Nanobody mutations against a PadR family transcriptional regulator

The target is a PadR family transcriptional regulator from a Candidatus Bathyarchaeota archaeon, and the sequence may cover just one domain.

Target sequence: MKPELKPTVQERSLKAFLDLAILCALTDHPMTGYEINRLFLKKHRIFIGPSTIYSKLTSMERKGWIECIRNKAGRVYGLTEKGRKIAAKMADITREIQGFIRIMLKCRD

Starting nanobody: QVQLQESGGGLVQAGGSLRLSCAASGRTFSLKQMGWFRQAPGKEREFVATIFLKGGYTYYTDSVKGRFTISRDNAKNTVYLQMNSLKPDDTAVYYCAAAERYYSGGVKAKHYDYWGQGTQVTVSS

Predicted starting complex, target first:
């Protein structure tokens, strides 16, 4: 019998909205995937596997939200104009997420 | 408000070096990105180099990679452009630019909020 994995609500939420969380992390300055994961660990005490971070970064790059800025440190990612526009709508996006979660998880009696 | 003052331009022989300085004053804590652009006579202003002030990452136009180095001194709110192996094609007015919001690449003049008055660099053959 294998042990059951029981992720926290915070960890499940961060993973579910990882692209949005990465956009927010990149608002102030560009970062590597390693620096992003360190930020999540420091700020939220949540570790996201490296392959998951880089897979999401690749997806976001294809969508044009972020762009790779190459230098000696490796792959450094920053917001594009498109990514900035999405980040600017984050208050509205957050409001929509909160509203849907309240409805979805509203239990009767 | 941010003010930018360039210095260090001049006349130099091909193969020589110059170091440009850009001193920022005013509300400099709000800045996220600084860079250098240049404009030769009859040409549009073009991107040369940029530095992201947090993290310290740099980016260069292809024609200056390996020859030019952008750096900064946070204690003096100053950004430098070390220009080595100068060529006559590098002759231009060099402008310092700064932005309160960074953009990846940072290669478009429209992304920069503040500009210096420019300093002439002339490279003779």
């Amino acid at each position: 019998m294998k042990p059951e994995l029981k992720p926290t609500v915070q960890e499940r939420s961060l993973k579910a909205f990882l692209d949005l969380a990465i956009l927010c992390a990149l608002t102030d300055h560009p970062m590597t995937g390693y620096e992003i994961n360190r930020l999540f660990l420091k700020k939220h005490r949540i570790f996201i596997g490296p392959s998951t971070i880089y897979s999401k970064l690749t997806s976001m790059e294809r969508k044009g939200w972020i762009e790779c800025i190459r230098n000696k440190a490796g792959r450094v990612y920053g917001l594009t104009e498109k990514g900035r526009k999405i980040a600017a709508k984050m208050a509205d996006i957050t409001r929509e997420i909160q509203g849907f979660i309240r409805i979805m998880l509203k239990c009767r009696d | 408000q941010v003010q930018l003052q360039e210095s260090g331009g001049g006349l130099v022989q091909a193969g020589g070096s110059l170091r440009l300085s850009c001193a920022a004053s005013g509300r400099t804590f709000s800045l996220k990105q600084m860079g250098w652009f240049r404009q030769a006579p009859g040409k549009e202003r073009e991107f040369v180099a940029t530095i992201f002030l947090k993290g310290g990452y740099t980016y260069y136009t292809d024609s200056v990679k390996g020859r030019f180095t952008i750096s900064r001194d946070n204690a003096k709110n100053t950004v430098y452009l070390q220009m080595n192996s100068l060529k006559p094609d590098d002759t231009a007015v060099y402008y310092c630019a700064a932005a309160e919001r960074y953009y990846s690449g940072g290669v478009k003049a429209k992304h920069y909020d503040y500009w210096g008055q420019g300093t002439q660099v002339t490279v003779s053959s």

The target site includes a helix end and loop (Leu26 to Pro30), strand residues from Glu67 to Leu79, and Thr80 leading into a helix bearing Glu81 and Arg84. Numbering is sequential along each chain. None of these binders has been made or assayed, so all structures and binding effects are predictions.

Each design mutates the parent sequence, the best so far. Mutated residues belong to the nanobody, and the residues they contact belong to the target.

Design 1. Tyr102 to Trp and Lys110 to Arg, both in CDR3. Tyr102 lies against Leu26, the Asp28 to Pro30 loop, Gly78 and Leu79, and hydrogen-bonds to the Leu26 and Leu79 backbone. Lys110 forms a salt bridge with Glu81. This form is predicted to grip the target far less tightly. No reliable complex emerges. Arginine keeps the charge, so the bulkier tryptophan is the likelier cause.

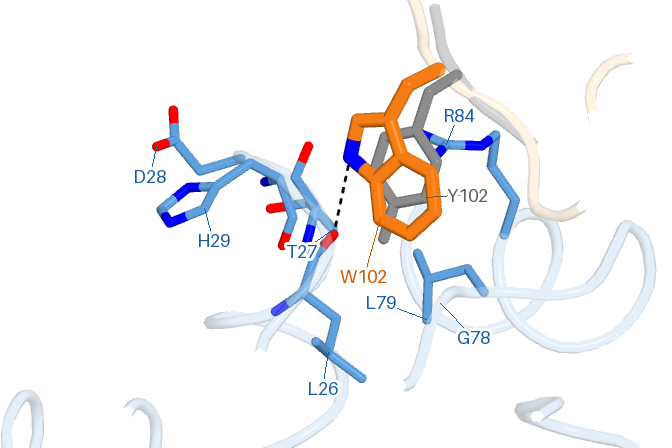
Tyr102 to Trp near target Leu26, His29 and Leu79, with the old side chain gray, the new one orange and target residues blue. Dashes in these pictures mark polar contacts in a single prediction; the discussion ignores those that don't recur across predictions.

Design 2. Tyr57 to Asn and Tyr102 to Phe. Tyr57, in CDR2, rests on Pro30, Asn71 and Val76 and hydrogen-bonds to Glu35, while Tyr102 bonds to the target backbone. Relative to the parent, predicted binding deteriorates sharply. The binder's placement is uncertain. Losing one ring and the other's hydroxyl may weaken two anchors together.

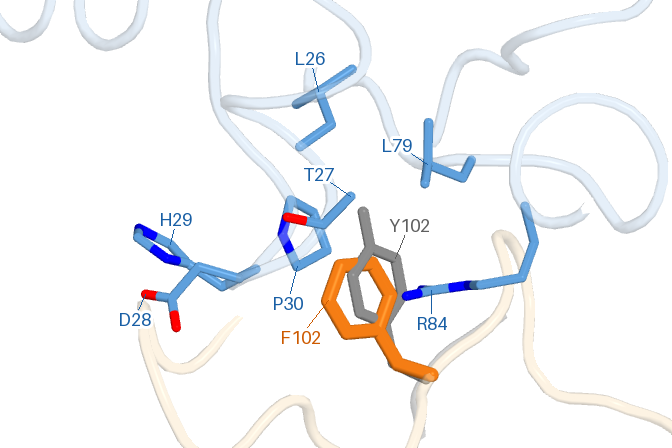
Tyr102 to Phe near target Leu26, Pro30 and Leu79.

Design 3. Tyr102 to Phe and Ser104 to Asp. Near the Tyr102 site, CDR3's Ser104 touches Ile69 and Gly78 and makes a backbone-to-backbone hydrogen bond with Leu79. The pair is expected to lower affinity greatly. No dependable pose is found. Besides the missing hydroxyl, aspartate may be repelled by nearby Glu67.

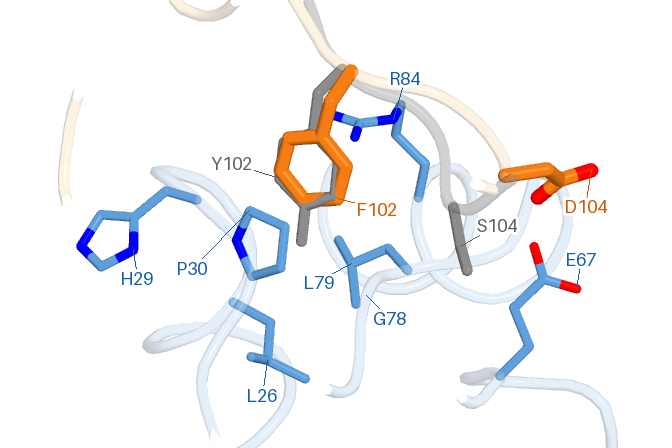
Tyr102 to Phe and Ser104 to Asp near target Leu26, Glu67 and Leu79.

Design 4. Ser104 to Ala and Lys110 to Arg. The serine sits on Ile69 and Gly78, and the lysine pairs with Glu81. The binding prediction is improved, and this becomes the parent sequence. Ala104 keeps the serine's contacts and adds Glu67, while Arg110 retains the salt bridge. A methyl group may suit this close approach to the strands, though either mutation could supply the gain.

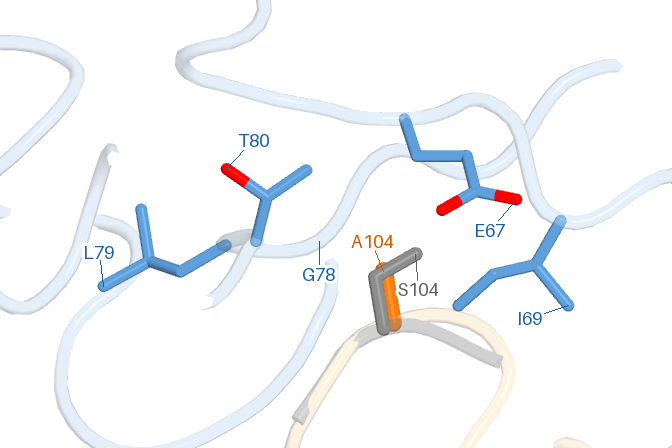
Ser104 to Ala near target Glu67, Ile69 and Gly78.

Design 5. Tyr102 to Trp and Ala104 to Arg. Tyr102 bridges the Leu26 and Leu79 backbone, and Ala104 lies against Glu67, Ile69 and Gly78. The mutant's modelled binding is greatly diminished. It has no credible docked arrangement, perhaps because two larger side chains crowd a closely fitted stretch of CDR3.

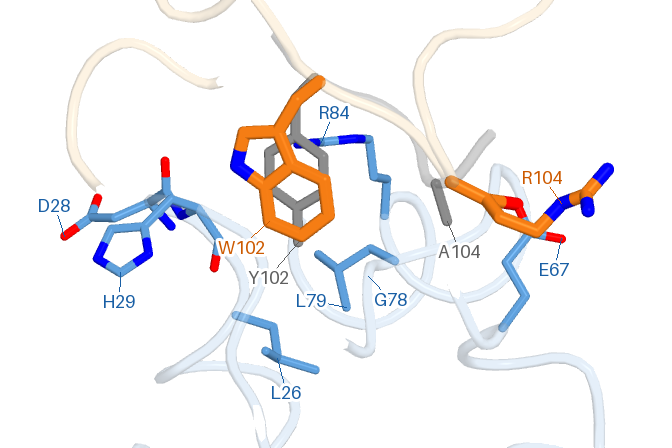
Tyr102 to Trp and Ala104 to Arg near target His29, Glu67 and Gly78.

Design 6. Tyr103 to Met and Arg110 to Phe. Tyr103, in CDR3, leans on Glu81 and Arg84, and Arg110 pairs with Glu81. This form is predicted to hold the target less tightly. Met103 keeps both contacts and adds Thr80, but Phe110 finds no lasting partner. The binder's His111 also loses its hydrogen bond to Glu81, and its Lys32 stops packing against Asp28. Leaving Glu81 without these polar partners plausibly explains the decline.

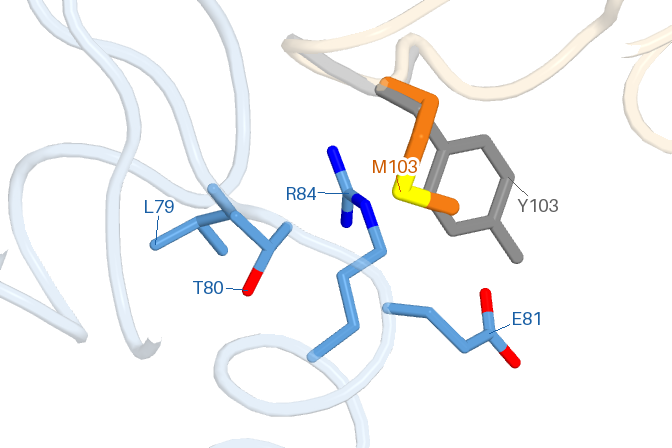
Tyr103 to Met near target Thr80, Glu81 and Arg84.

Design 7. Phe52 to Val in CDR2 and Gly105 to Glu in CDR3. Phe52 contacts Pro30 and Ile69, while Gly105 only grazes Ile69. Predicted binding improves, giving a new parent sequence. Val52 keeps Pro30, and Glu105 meets Thr80 but sits near the like charges of Glu67 and Glu81. The binder's Tyr57 gains Ile69 and loses its Glu35 bond, its Tyr59 leaves Ile69, and Tyr102 no longer packs against Leu79. These mixed changes do not readily explain the gain.

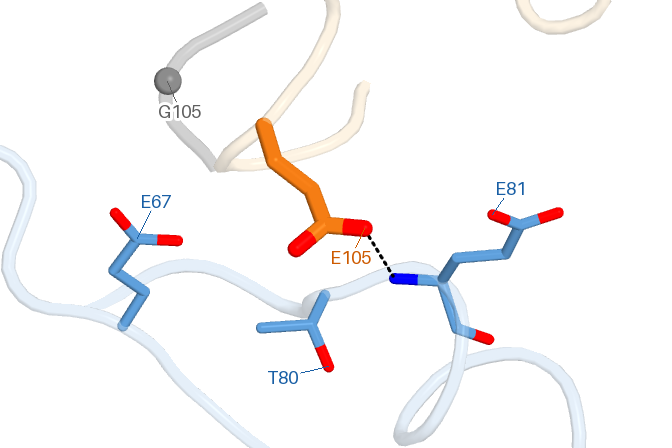
Gly105 to Glu near target Glu67, Thr80 and Glu81.

Design 8. Tyr102 to Phe and Tyr103 to Gly. The first tyrosine bonds to Leu26 and Leu79, and the second covers Glu81 and Arg84. A steep fall in affinity is expected. The complex cannot be modelled with confidence. Glycine removes a contact surface and may loosen the loop just where the hydroxyl is lost.

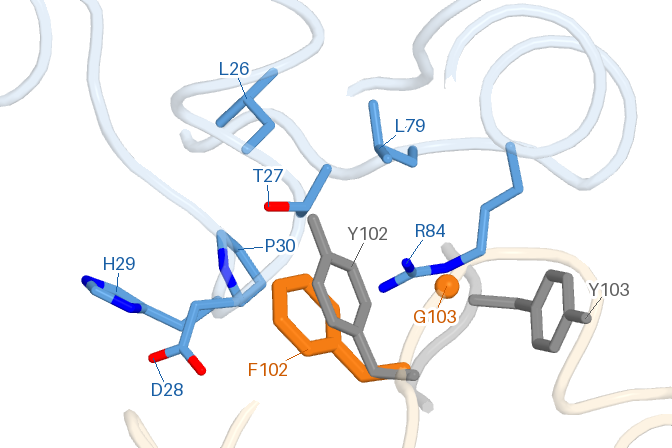
Tyr102 to Phe and Tyr103 to Gly, overlaid on the parent's pose near target Leu26, Leu79 and Arg84.

Design 9. Tyr102 to Ile and Arg110 to His. Tyr102 nestles between the Asp28 loop and Gly78, and Arg110 makes the Glu81 salt bridge. The computed verdict is much weaker binding. No clear pose results. Isoleucine cannot make the side-chain hydrogen bonds, and the shorter, mostly neutral histidine is probably a poor partner for Glu81.

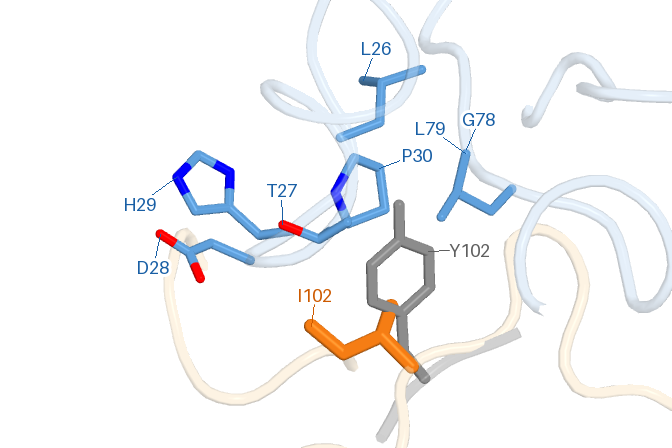
Tyr102 to Ile near target Leu26, Pro30 and Leu79.

Design 10. Tyr57 to Val and Tyr102 to His. Tyr57 spans Pro30, Ile69, Asn71 and Val76, while Tyr102 reaches the Leu26 and Leu79 backbone. Predicted binding is heavily reduced in this mutant. Its position is unresolved. Valine offers less surface, and histidine, though able to hydrogen-bond, may be too short to replace tyrosine.

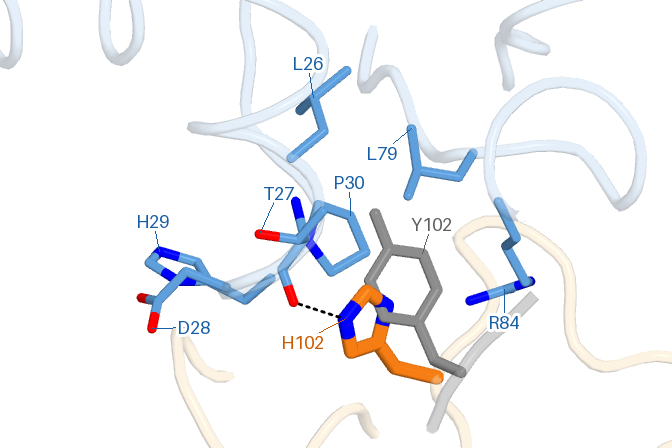
Tyr102 to His near target Leu26, His29 and Leu79.

Design 11. Lys54 to Tyr in CDR2 and Ala99 to Gly in CDR3. Lys54 rests on His29, and Ala99 has no persistent target contact. This form is predicted to grip more tightly and becomes the parent sequence. Tyr54 still meets His29, and Gly99 stays off the target. A ring may pack better against histidine, or glycine may let CDR3 settle, but the two effects cannot be separated.

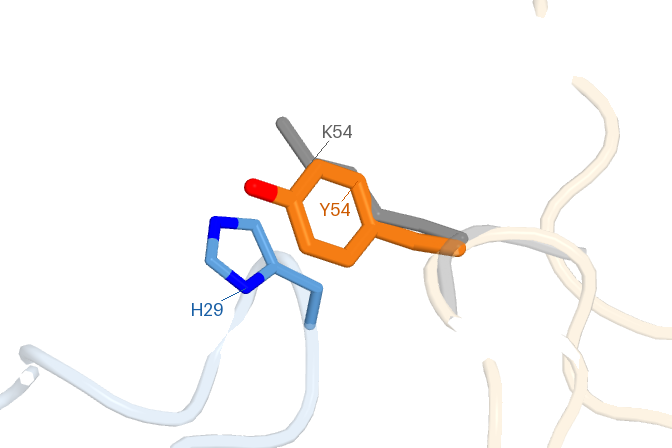
Lys54 to Tyr beside target His29.

Design 12. Tyr57 to Phe and Tyr103 to Ala. Tyr57 now covers Pro30, Ile69, Arg70 and Val76, and Tyr103 lies on Glu81 and Arg84. Against the parent, modelled binding deteriorates markedly. Phe57 keeps most contacts, trading Arg70 for Asn71, whereas Ala103 merely brushes Leu79. The lost packing on the helix seems the larger problem.

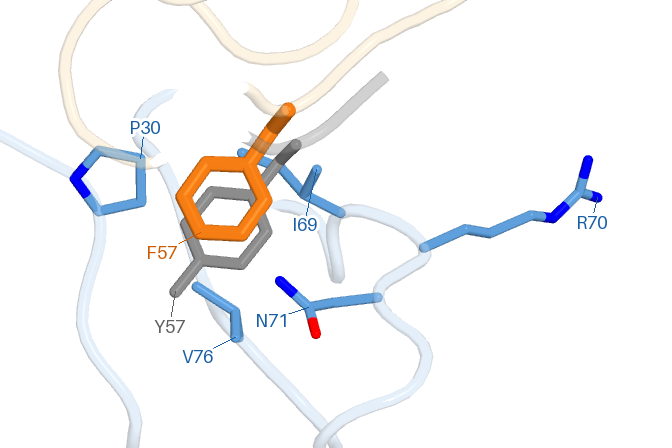
Tyr57 to Phe near target Pro30, Ile69 and Val76.

Design 13. Lys32 to Arg in CDR1 and Thr58 to Ser in CDR2. Lys32 hydrogen-bonds to the Asp28 backbone, and Thr58 skims Ile69. Affinity is expected to stay about the same, and the parent is retained. Arg32 forms a salt bridge with Asp28, while Ser58 makes no stable contact. Exchanging one polar interaction for another probably changes little.

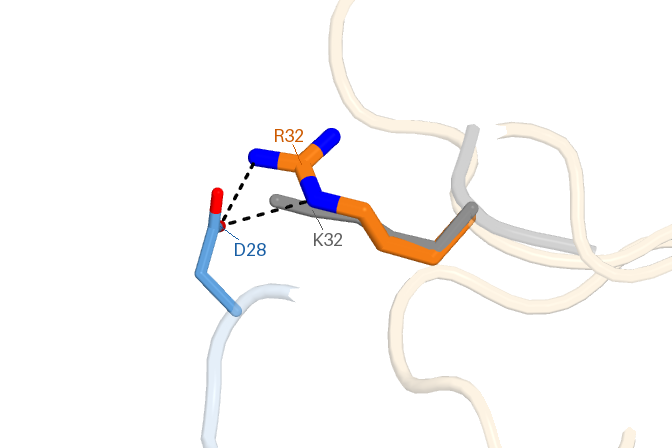
Lys32 to Arg beside target Asp28.

Design 14. Tyr102 to Phe and Tyr103 to Phe. Tyr102 bonds to Leu26 and Leu79, and Tyr103 packs against Glu81 and Arg84. The prediction is substantially weakened binding. Phe103 keeps its contacts. Phe102 stays against the loop and Gly78 but loses the Leu26 packing and both side-chain hydrogen bonds. This points to the Tyr102 hydroxyl, although the second mutation may contribute.

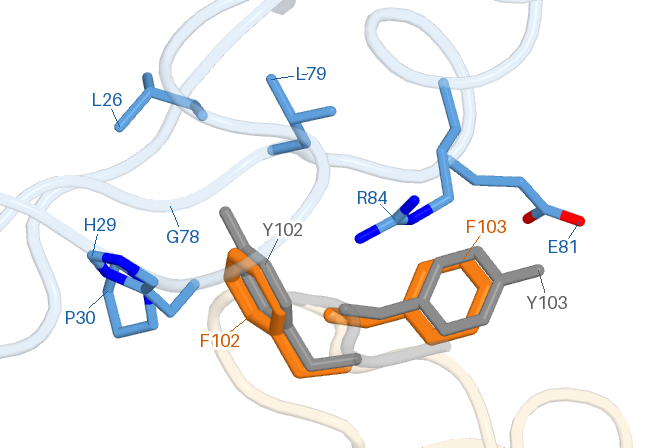
Tyr102 to Phe and Tyr103 to Phe near target Leu26, Leu79, Glu81 and Arg84.

Design 15. Tyr54 to Lys and Tyr102 to Trp. Tyr54 touches His29, and Tyr102 links Leu26 and Leu79. The mutant's computed binding is strongly diminished. Lys54 keeps His29 and pairs with Asp28. Trp102 packs extensively but bonds to the Thr27 and Asp28 backbone instead. The binder's Ala104 gains Ile69, while its Tyr57 loses Ile69 and Arg70. Earlier parents tolerate Lys54, so tryptophan's altered fit is the likelier cause.

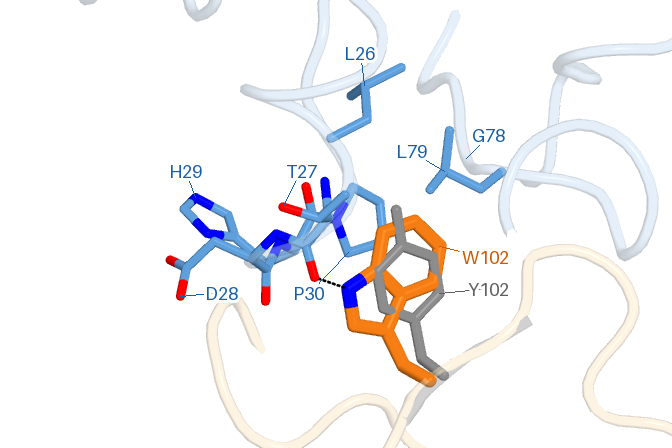
Tyr102 to Trp near target Thr27, Asp28 and Leu79.

Design 16. Tyr57 to Glu and Arg101 to Asp. Tyr57 spreads over Pro30, Ile69, Arg70 and Val76, and CDR3's Arg101 lies against Arg84. This form is predicted to hold on far more weakly. No trustworthy pose appears. Aspartate might complement Arg84, but placing glutamate on a largely nonpolar patch could outweigh that.

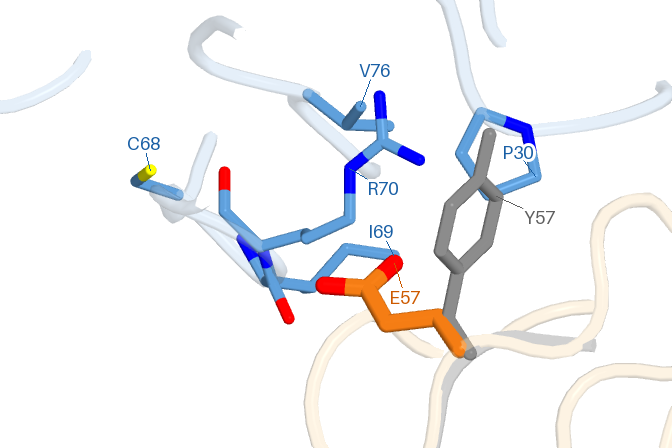
Tyr57 to Glu, overlaid on the parent's pose near target Pro30, Ile69 and Val76.

Design 17. Tyr102 to Gly and Tyr103 to Thr. Together these tyrosines reach from Leu26 and the adjoining loop to Glu81 and Arg84. Predicted binding falls far below the parent's. The model settles on no convincing complex, probably because removing both rings strips out the center of the interface.

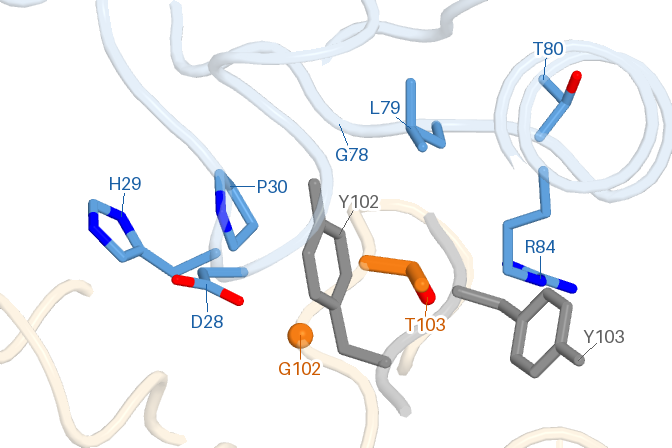
Tyr102 to Gly and Tyr103 to Thr near target His29, Leu79 and Arg84.

Design 18. Tyr103 to Gly and Ala104 to Thr. Tyr103 covers Glu81 and Arg84, while Ala104 touches Gly78 and bonds backbone-to-backbone with Leu79. These mutations are expected to cut affinity severely. Thr104 keeps those contacts, adds packing on Glu67 and Ile69, and gains hydrogen bonds to Glu67 and the Leu79 backbone. Gly103 scarcely reaches Leu79. The additions apparently cannot make up for the missing ring.

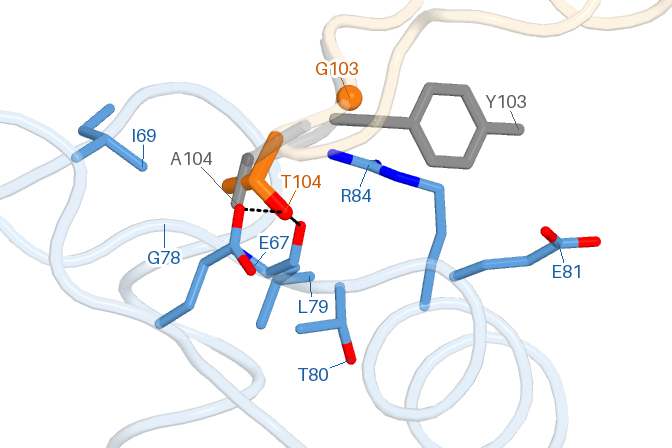
Tyr103 to Gly and Ala104 to Thr near target Glu67, Leu79, Glu81 and Arg84.

The best overall is design 11, which has a confidently modelled interface and is predicted to bind far better than the start. It carries Phe52 to Val, Lys54 to Tyr, Ala99 to Gly, Ser104 to Ala, Gly105 to Glu and Lys110 to Arg.

Final nanobody: QVQLQESGGGLVQAGGSLRLSCAASGRTFSLKQMGWFRQAPGKEREFVATIVLYGGYTYYTDSVKGRFTISRDNAKNTVYLQMNSLKPDDTAVYYCAAGERYYAEGVKARHYDYWGQGTQVTVSS

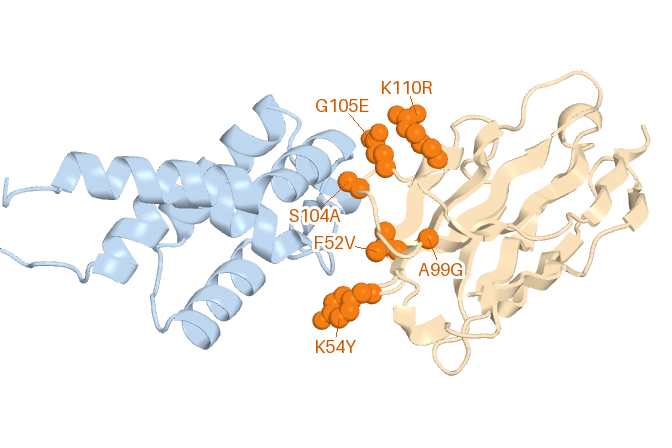
The final complex, with the target pale blue, the binder pale orange and side chains differing from the start as orange spheres.

The predictions favor tyrosine at binder position 102, with its ring against the target's Asp28 to Pro30 loop and its hydroxyl reaching the Leu26 and Leu79 backbone. Every design replacing it fares far worse, though each carries a second mutation. They also favor a large side chain at 103 over Glu81 and Arg84, a small one at 104 with its backbone bonded to Leu79, and a ring at 57 across Pro30, Ile69 and Val76.

Around this core, the models prefer a positive residue at 110, joined by His111, to engage the target's Glu81. Lysine or arginine at 32 serves Asp28. The binder's Val52, Tyr54, Gly99 and Glu105 arrive in pairs, so their individual value is uncertain. The predictions argue against any substitution tried at 102, shrinking 103, adding charge at 57 or 104, and removing the charge at 110.